# Substitutions in a nanobody against PCu(A)C

The target was the copper chaperone PCu(A)C from Phaeovulum sp.: MKPLKYLVAVGAMSFALPAFAQDLVISDAYLLPLAGVDNAAGLYMVIKNNGKALDVLTGASSDIAGSAALMATISNNKGVPQLVPQPQGKQVMAAGGFNLAPGGYQVALLDLKSPLKPGDKVMVTLTFATAGDITVEAVAR

The starting nanobody, numbered sequentially rather than by an antibody scheme, was: QVQLVESGGGLVQAGGSLRLSCAASGSIFSFDNMGWYRQAPGKQRELVAAILKNGNLEYADSVKGRFTLSRDNAKNTVYLQMNSLKPEDTAVYYCNVESNLDYWGQGTQVTVSS

The predicted pose of the binder on its target:
């Protein structure tokens, strides 16, 4: 009796491209002068978290500044707005977002190495606890 | 001008239950997110459960199926029902309300003994 013929399954070799999914999407990044703080600017933006987990904005840096810190605008007992450091970071909920906007949260760029003028473009690196470093271009206004 | 008052913490044996409440006082407000975070000694504060602006509920993986978040909008209050408690649930639990800023309660201790 002849042996049964073999069946060779021709499998397509699928190369799965690396799924580069930037869970955090940053848009509309801009800089304004920080009122009452010399040689400083406030960085504002829209943050979307398309991921499945909460993330935390923990820090920032830029070559144009000596340091950068997350700050909140909080009124004191006399109703006067103050910039208050937020060393714990700012959480951004999964499937949600958060806006850094005047009157709320900002990244303060401190000890600027040169004055900013409207239209200047600045690269800022944001550090997220899970997503890591994300570099954005902000426009001075 | 938003004050958050947590209550319902305490000491409980493993396998037990607690119900936390967080009442917001002050002006009626619109919020983006409201929920609970916890912090154990020497650890970072972590999300436990939140209700998002869109009405979605988010739970930390470690509490899914054991904890239930609910809200009473008429009272500006959220509740966290904690069932099947474990020693690793031991922490200070903080209520959070998010708008353009974060508002935090003073915290309530939950201790789960083995």
């Amino acid at each position: 009796m002849k042996p049964l013929k073999y069946l060779v399954a021709v499998g397509a070799m699928s190369f799965a491209l690396p799924a580069f999914a930037q869970d955090l999407v940053i848009s509309d990044a801009y800089l304004l002068p920080l009122a009452g703080v010399d040689n400083a600017a406030g960085l504002y933006m829209v943050i979307k978290n398309n991921g499945k987990a909460l993330d935390v904005l923990t820090g920032a840096s830029s070559d144009i500044a000596g340091s950068a810190a997350l700050m909140a605008t909080i009124s004191n007992n006399k109703g006067v707005p103050q910039l208050v450091p937020q060393p714990q970071g700012k959480q951004v909920m999964a499937a949600g977002g958060f806006n850094l906007a005047p009157g709320g949260y900002q990244v303060a760029l401190l000890d600027l190495k040169s004055p900013l003028k409207p239209g200047d473009k600045v690269m800022v690196t944001l550090t997220f606890a899970t997503a890591g470093d994300i570099t954005v271009e902000a426009v001075a206004r | 001008q938003v004050q958050l008052v947590e209550s319902g913490g305490g000491l409980v044996q493993a396998g037990g239950s607690l119900r936390l409440s967080c009442a917001a006082s002050g002006s009626i407000f619109s919020f983006d997110n409201m929920g609970w975070y916890r912090q154990a000694p020497g650890k970072q504060r972590e999300l436990v459960a939140a209700i998002l602006k869109n009405g979605n509920l988010e739970y930390a993986d470690s509490v899914k199926g054991r904890f239930t978040l609910s809200r009473d909008n008429a009272k500006n209050t959220v509740y966290l029902q904690m069932n099947s408690l474990k020693p690793e649930d031991t922490a200070v639990y903080y209520c959070n309300v998010e708008s353009n800023l974060d508002y935090w309660g003073q915290g309530t201790q939950v201790t789960v003994s083995s």

Every structure and every change in binding described here was predicted, not measured.

1. The first mutant combined N96Q and E98D in the binder's CDR3 and gave a predicted loss against the starting design. Glu98 had formed a salt bridge with target Lys90 and rested against target Phe98, while Asn96 had only grazed target Gln91. The mutant could not be placed reliably on the target. Aspartate keeps the negative charge but is one carbon shorter, so it may have fallen short of the lysine, although the longer amide at 96 could also have been responsible.

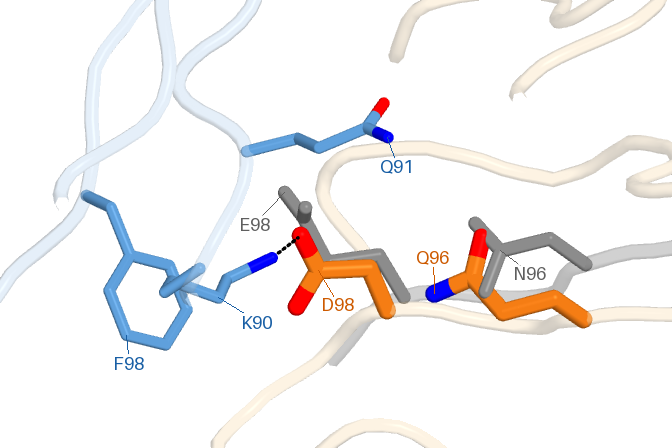
E98D and N96Q are shown with old side chains in gray, new ones in orange, and target Lys90, Gln91 and Phe98 in blue. Dashes in these pictures mark polar contacts in a single prediction; the text counts only contacts that most of the models share.

2. L52I in CDR2, together with N96A, N100A and L101H in CDR3, brought a large predicted loss. In the starting design, still the current lead, Leu52 lay against target Met93 and Leu101 against target Gly104, while both asparagines made only faint contact. The substitutions reshaped one hydrophobic side chain, made the other polar and removed two amides. No dependable model of the complex emerged, and no single substitution could be blamed.

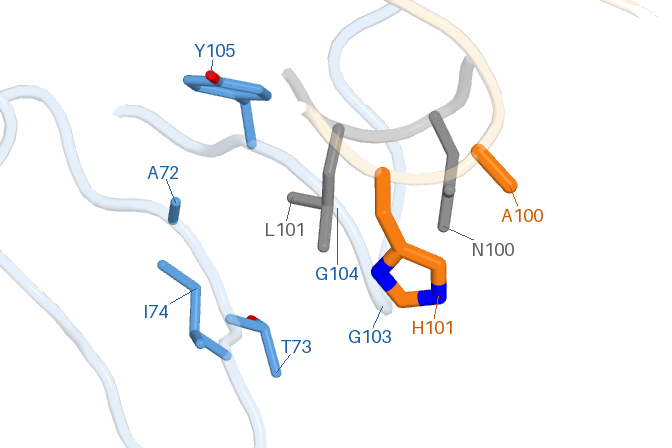
L101H and N100A appear beside target Ile74, Gly104 and Tyr105.

3. With L101Y alone, the result was a predicted loss. Leu101 had fitted against target Gly104, where the lack of a side chain lets a neighbour come close to the backbone. Tyrosine's broad, rigid ring may have been too much for that spot, but the mutant's position on the target was too uncertain to show this.

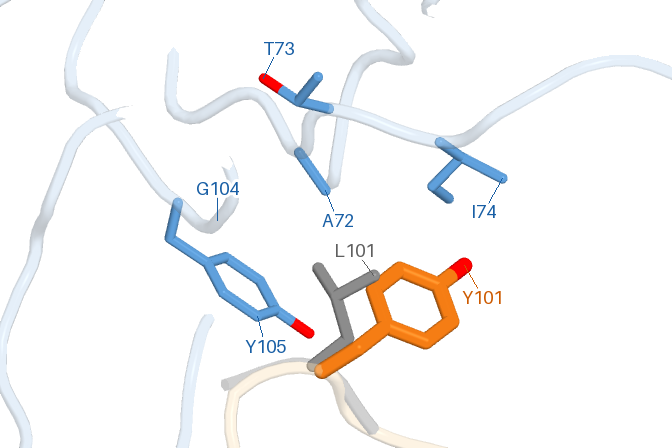
L101Y is drawn with target Ile74, Gly104 and Tyr105.

4. L101I, at the same position, produced a large predicted gain and became the current lead. Ile101 kept the contact with target Gly104 and added one with target Tyr105. Next door, binder Asp102 gained close contact with target Lys90 and a backbone hydrogen bond with Tyr105. Isoleucine matches leucine in size but branches nearer the backbone, which suggested that its shape had helped this stretch of CDR3 settle onto the target.

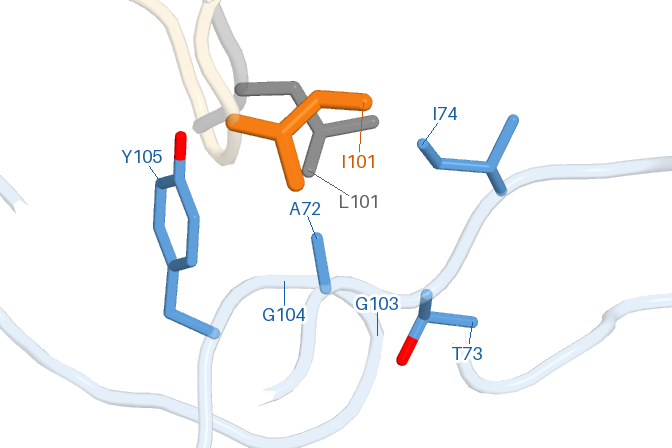
L101I is drawn with target Ile74, Gly103, Gly104 and Tyr105.

5. Adding E58K in CDR2 and S99F in CDR3 yielded a predicted gain, and both were carried forward. Glu58 had only brushed target Met93 and Ala94, whereas Lys58 hydrogen-bonded to the backbone of target Ala95. Lysine can donate such a bond to a carbonyl, which a charged glutamate cannot. Ser99 had skimmed target Phe98, but Phe99 made no lasting contact. The whole binder also shifted. Its Asn33 met target Met93, and its framework Tyr37 left target Gln91 to lie against Leu54 and bond to the Ala94 backbone. Binder Leu47 parted from target Leu54, and binder Glu98 from target Phe98. The lysine's new bond was a plausible contributor, but neither substitution was tested alone.

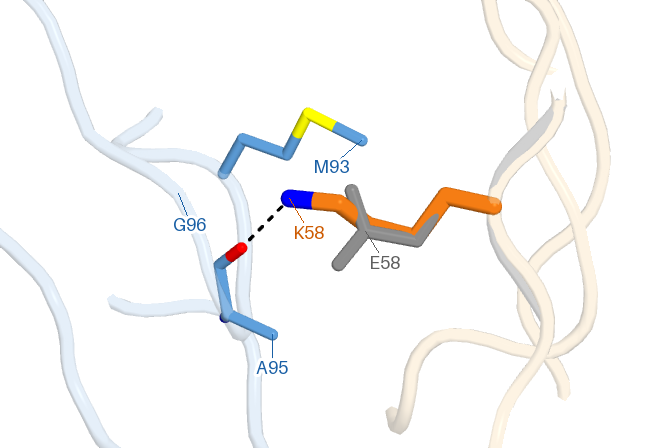
E58K is shown near target Met93, Ala95 and Gly96.

6. E98V led to a large predicted loss. In the current lead, Glu98 formed a salt bridge with target Lys90 and lay along target Gln91, hydrogen-bonding to it. Valine is short and nonpolar and can make neither polar bond, and the mutant found no clear seat on the target. The acidic group therefore seemed to be an anchor on this target strand.

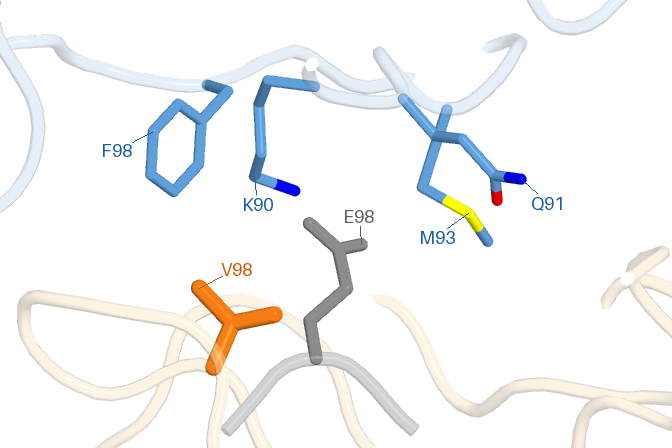
E98V appears with target Lys90, Gln91, Met93 and Phe98.

7. A50S and L52K in CDR2 came with E98Y and D102N in CDR3, and the predicted loss was large. Leu52 had leaned on target Met93, with Ala50 just in reach of it, so this hydrophobic residue was now offered a charge and a hydroxyl. Glu98 and Asp102 had each formed a salt bridge with target Lys90, and both charges were removed. Either disruption could have mattered, and there was no trustworthy structure to separate them.

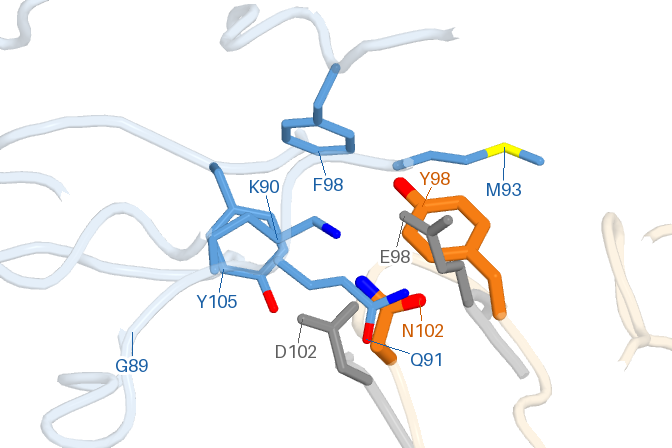
E98Y and D102N are shown with target Lys90, Gln91, Phe98 and Tyr105.

8. The single substitution N96T registered a predicted loss. Thr96 hydrogen-bonded to target Gln91, as Asn96 had, while elsewhere framework Leu47 lost touch with target Met93. These contacts did not clearly explain the result. Keeping a hydrogen bond to the same partner was not enough to make the two residues equivalent.

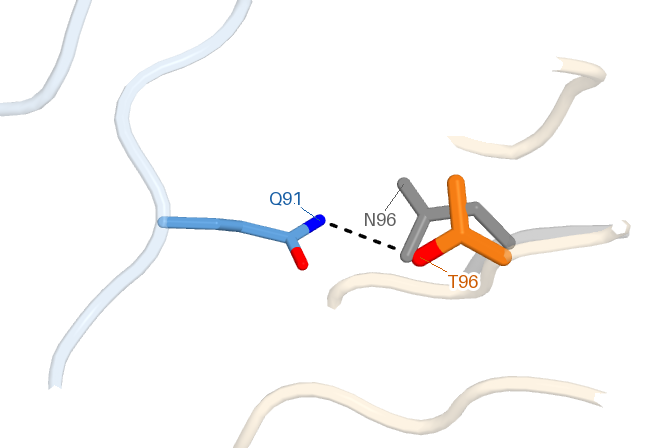
N96T is drawn beside target Gln91.

9. Combining A50I, N96Y, E98P and I101F caused a large predicted loss. In the current lead, Ala50 sat at the edge of target Met93, Asn96 bonded to target Gln91, and Ile101 rested on target Ile74 following the earlier shift. All three grew bulkier, while proline at 98 removed a salt bridge to target Lys90 and restricted the backbone. The binding arrangement became uncertain. Losing Glu98 might have sufficed, as in mutant 6, so little could be inferred about the others.

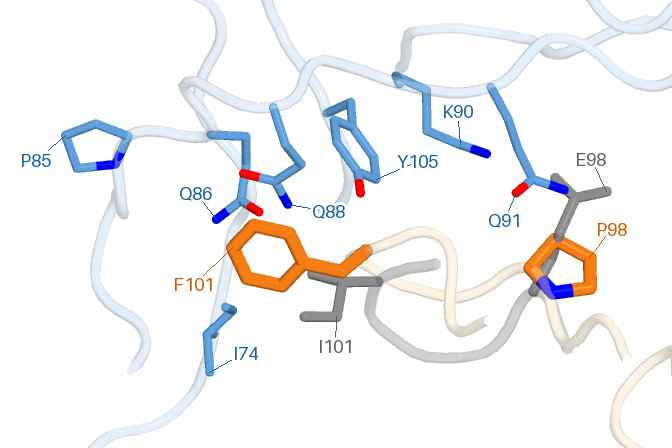
I101F and E98P appear with target Ile74, Lys90, Gln91 and Tyr105.

10. N56E in CDR2 and N100Q in CDR3 left predicted binding essentially unchanged, and the current lead was kept. Position 56 had no persistent contact with the target before or after. Asn100 had grazed target Tyr105, and the longer Gln100 lightly touched target Ser75 as well. Such marginal contacts were consistent with the neutral result.

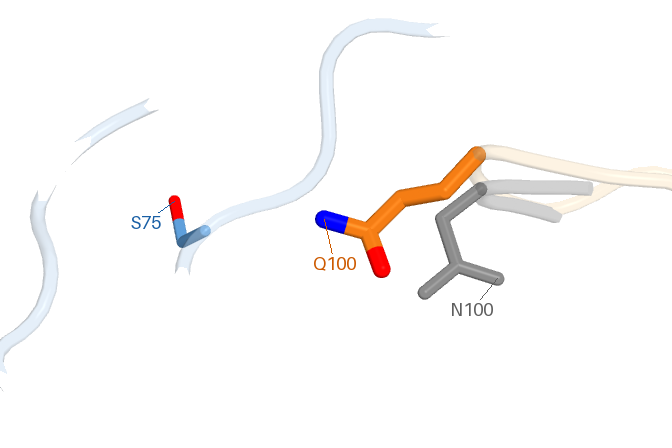
N100Q is shown near target Ser75.

11. For D102E, the outcome was a large predicted loss. Asp102 had nestled against target Lys90 and Gln91, forming a salt bridge with the first and a hydrogen bond to the backbone of the second. Glutamate preserved the charge, yet no convincing complex was obtained. A backbone partner has little freedom to move, so the extra carbon probably put the carboxylate out of position.

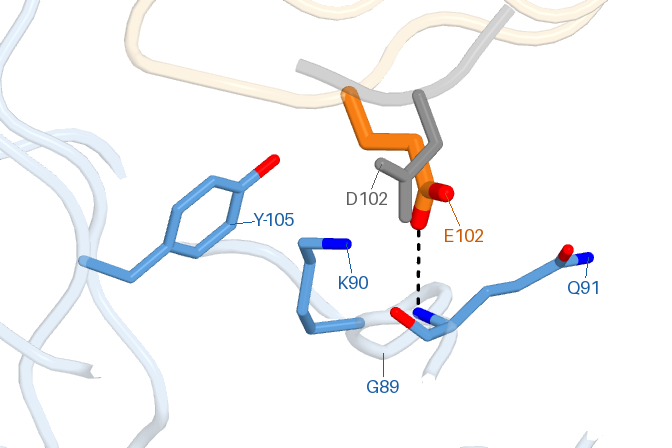
D102E is drawn with target Gly89, Lys90, Gln91 and Tyr105.

12. D102Q also ended in a large predicted loss. Glutamine has glutamate's length without its charge, so it could not keep the salt bridge to target Lys90, and the binder's placement was again unresolved. Together with the previous mutant, this suggested that the site depended on aspartate's short reach, probably along with its charge.

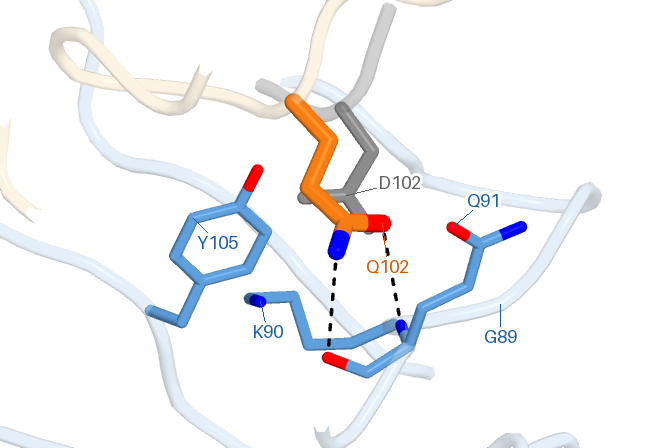
D102Q is drawn with target Gly89, Lys90, Gln91 and Tyr105.

13. N33D, L52F, N96E and N100P, spread over all three CDRs, amounted to a large predicted loss. Asn33 and Leu52 had both lain against target Met93, Asn96 had bonded to target Gln91, and Asn100 had skimmed target Tyr105. A charge or a larger ring beside the methionine, another acid near binder Glu98, or a stiffened CDR3 could each have hurt. Without a reliable model of the complex, the cause stayed open.

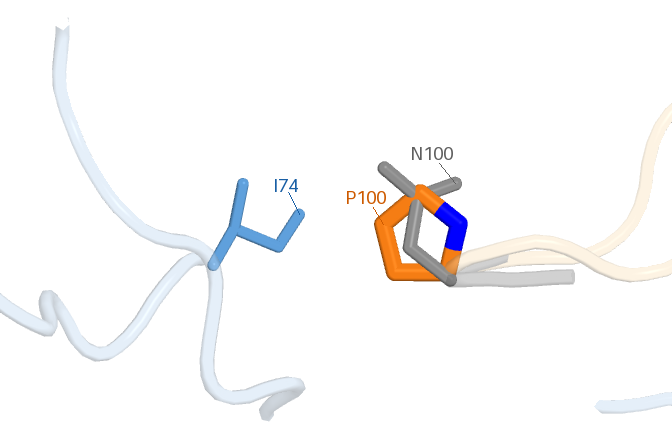
N100P appears beside target Ile74.

14. E98I resulted in a large predicted loss. Isoleucine offers more hydrophobic surface than valine, but it too could not replace the bonds from Glu98 to target Lys90 and Gln91, and no settled binding mode appeared. Every mutant that replaced Glu98 had fared worse, which pointed to a need for an acid, and perhaps for glutamate's full length.

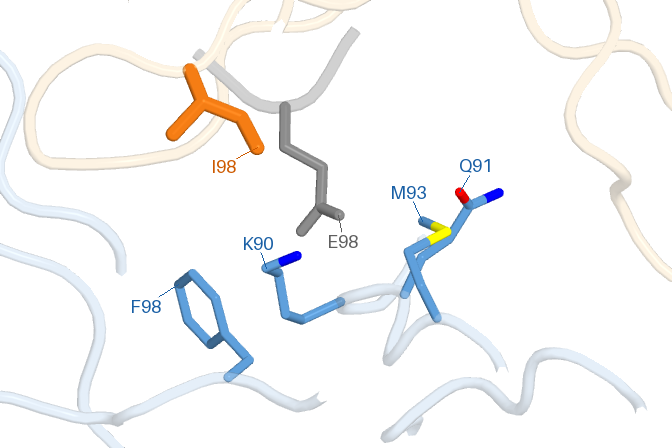
E98I is shown with target Lys90, Gln91, Met93 and Phe98.

15. F29S and D32N in CDR1, joined with N56E and N100Q, delivered a predicted gain, and all four entered the current lead. Where Asn100 had only brushed target Tyr105, Gln100 now sat against target Ile74. Positions 29 and 56 made no lasting target contact before or after, and position 32 gave up a faint one with target Phe98. Binder Leu47 lost its contact with target Met93, as in mutant 8, so that contact appeared dispensable. Because N56E and N100Q had been neutral as a pair, the gain seemed to require at least one CDR1 substitution, though the contacts did not reveal how.

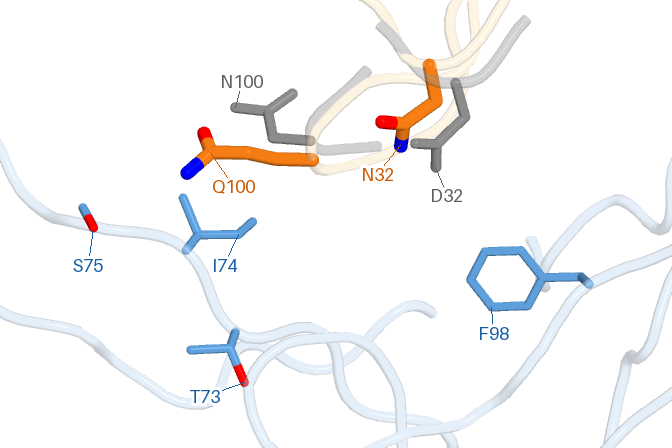
N100Q and D32N appear with target Thr73, Ile74, Ser75 and Phe98.

Mutant 15 was the best design overall, with a large predicted gain over the start. It carried F29S, D32N, N56E, E58K, S99F, N100Q and L101I, and its interface was modelled with confidence.

Its sequence was: QVQLVESGGGLVQAGGSLRLSCAASGSISSFNNMGWYRQAPGKQRELVAAILKNGELKYADSVKGRFTLSRDNAKNTVYLQMNSLKPEDTAVYYCNVEFQIDYWGQGTQVTVSS

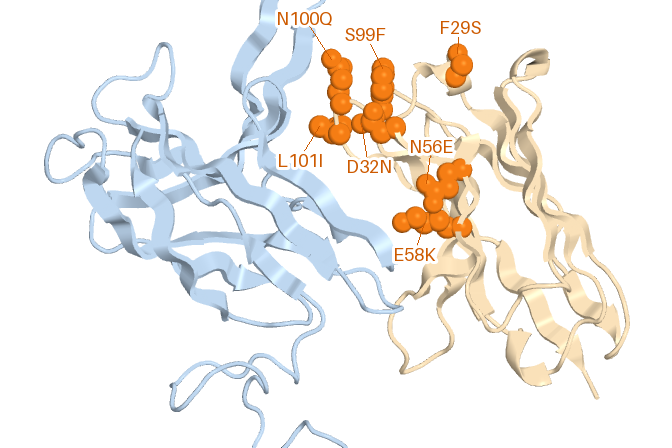
The whole final complex is shown with the target in pale blue, the binder in pale orange, and side chains that differ from the start as orange spheres.

Above all, the predictions favored a precise polar grip on the target strand carrying Lys90 and Gln91. On the binder, that meant glutamate at 98, aspartate at 102, and asparagine rather than threonine at 96. Around this grip they favored aliphatic side chains, with binder Leu52 against target Met93 and binder Ile101 against target Ile74. Binder Lys58, bonding to the target's Ala95 backbone, and binder Gln100, also against Ile74, belonged to improved designs, though neither was tested alone.

The framework, which was never varied, carried the rest of the modelled interface. Its Tyr37 and Trp104 both rested on target Leu54 and hydrogen-bonded to the target's Ala94 backbone and Gln91, respectively. Binder Gln44 to Leu47 ran along target Lys52 to Leu54, held by hydrogen bonds between the backbones.

The predictions argued against a nonpolar residue at 98, a longer side chain at 102 even with the same charge, and tyrosine, perhaps any ring, at 101. Less certainly, they also disfavored placing a charge against target Met93 from binder position 33 or 52.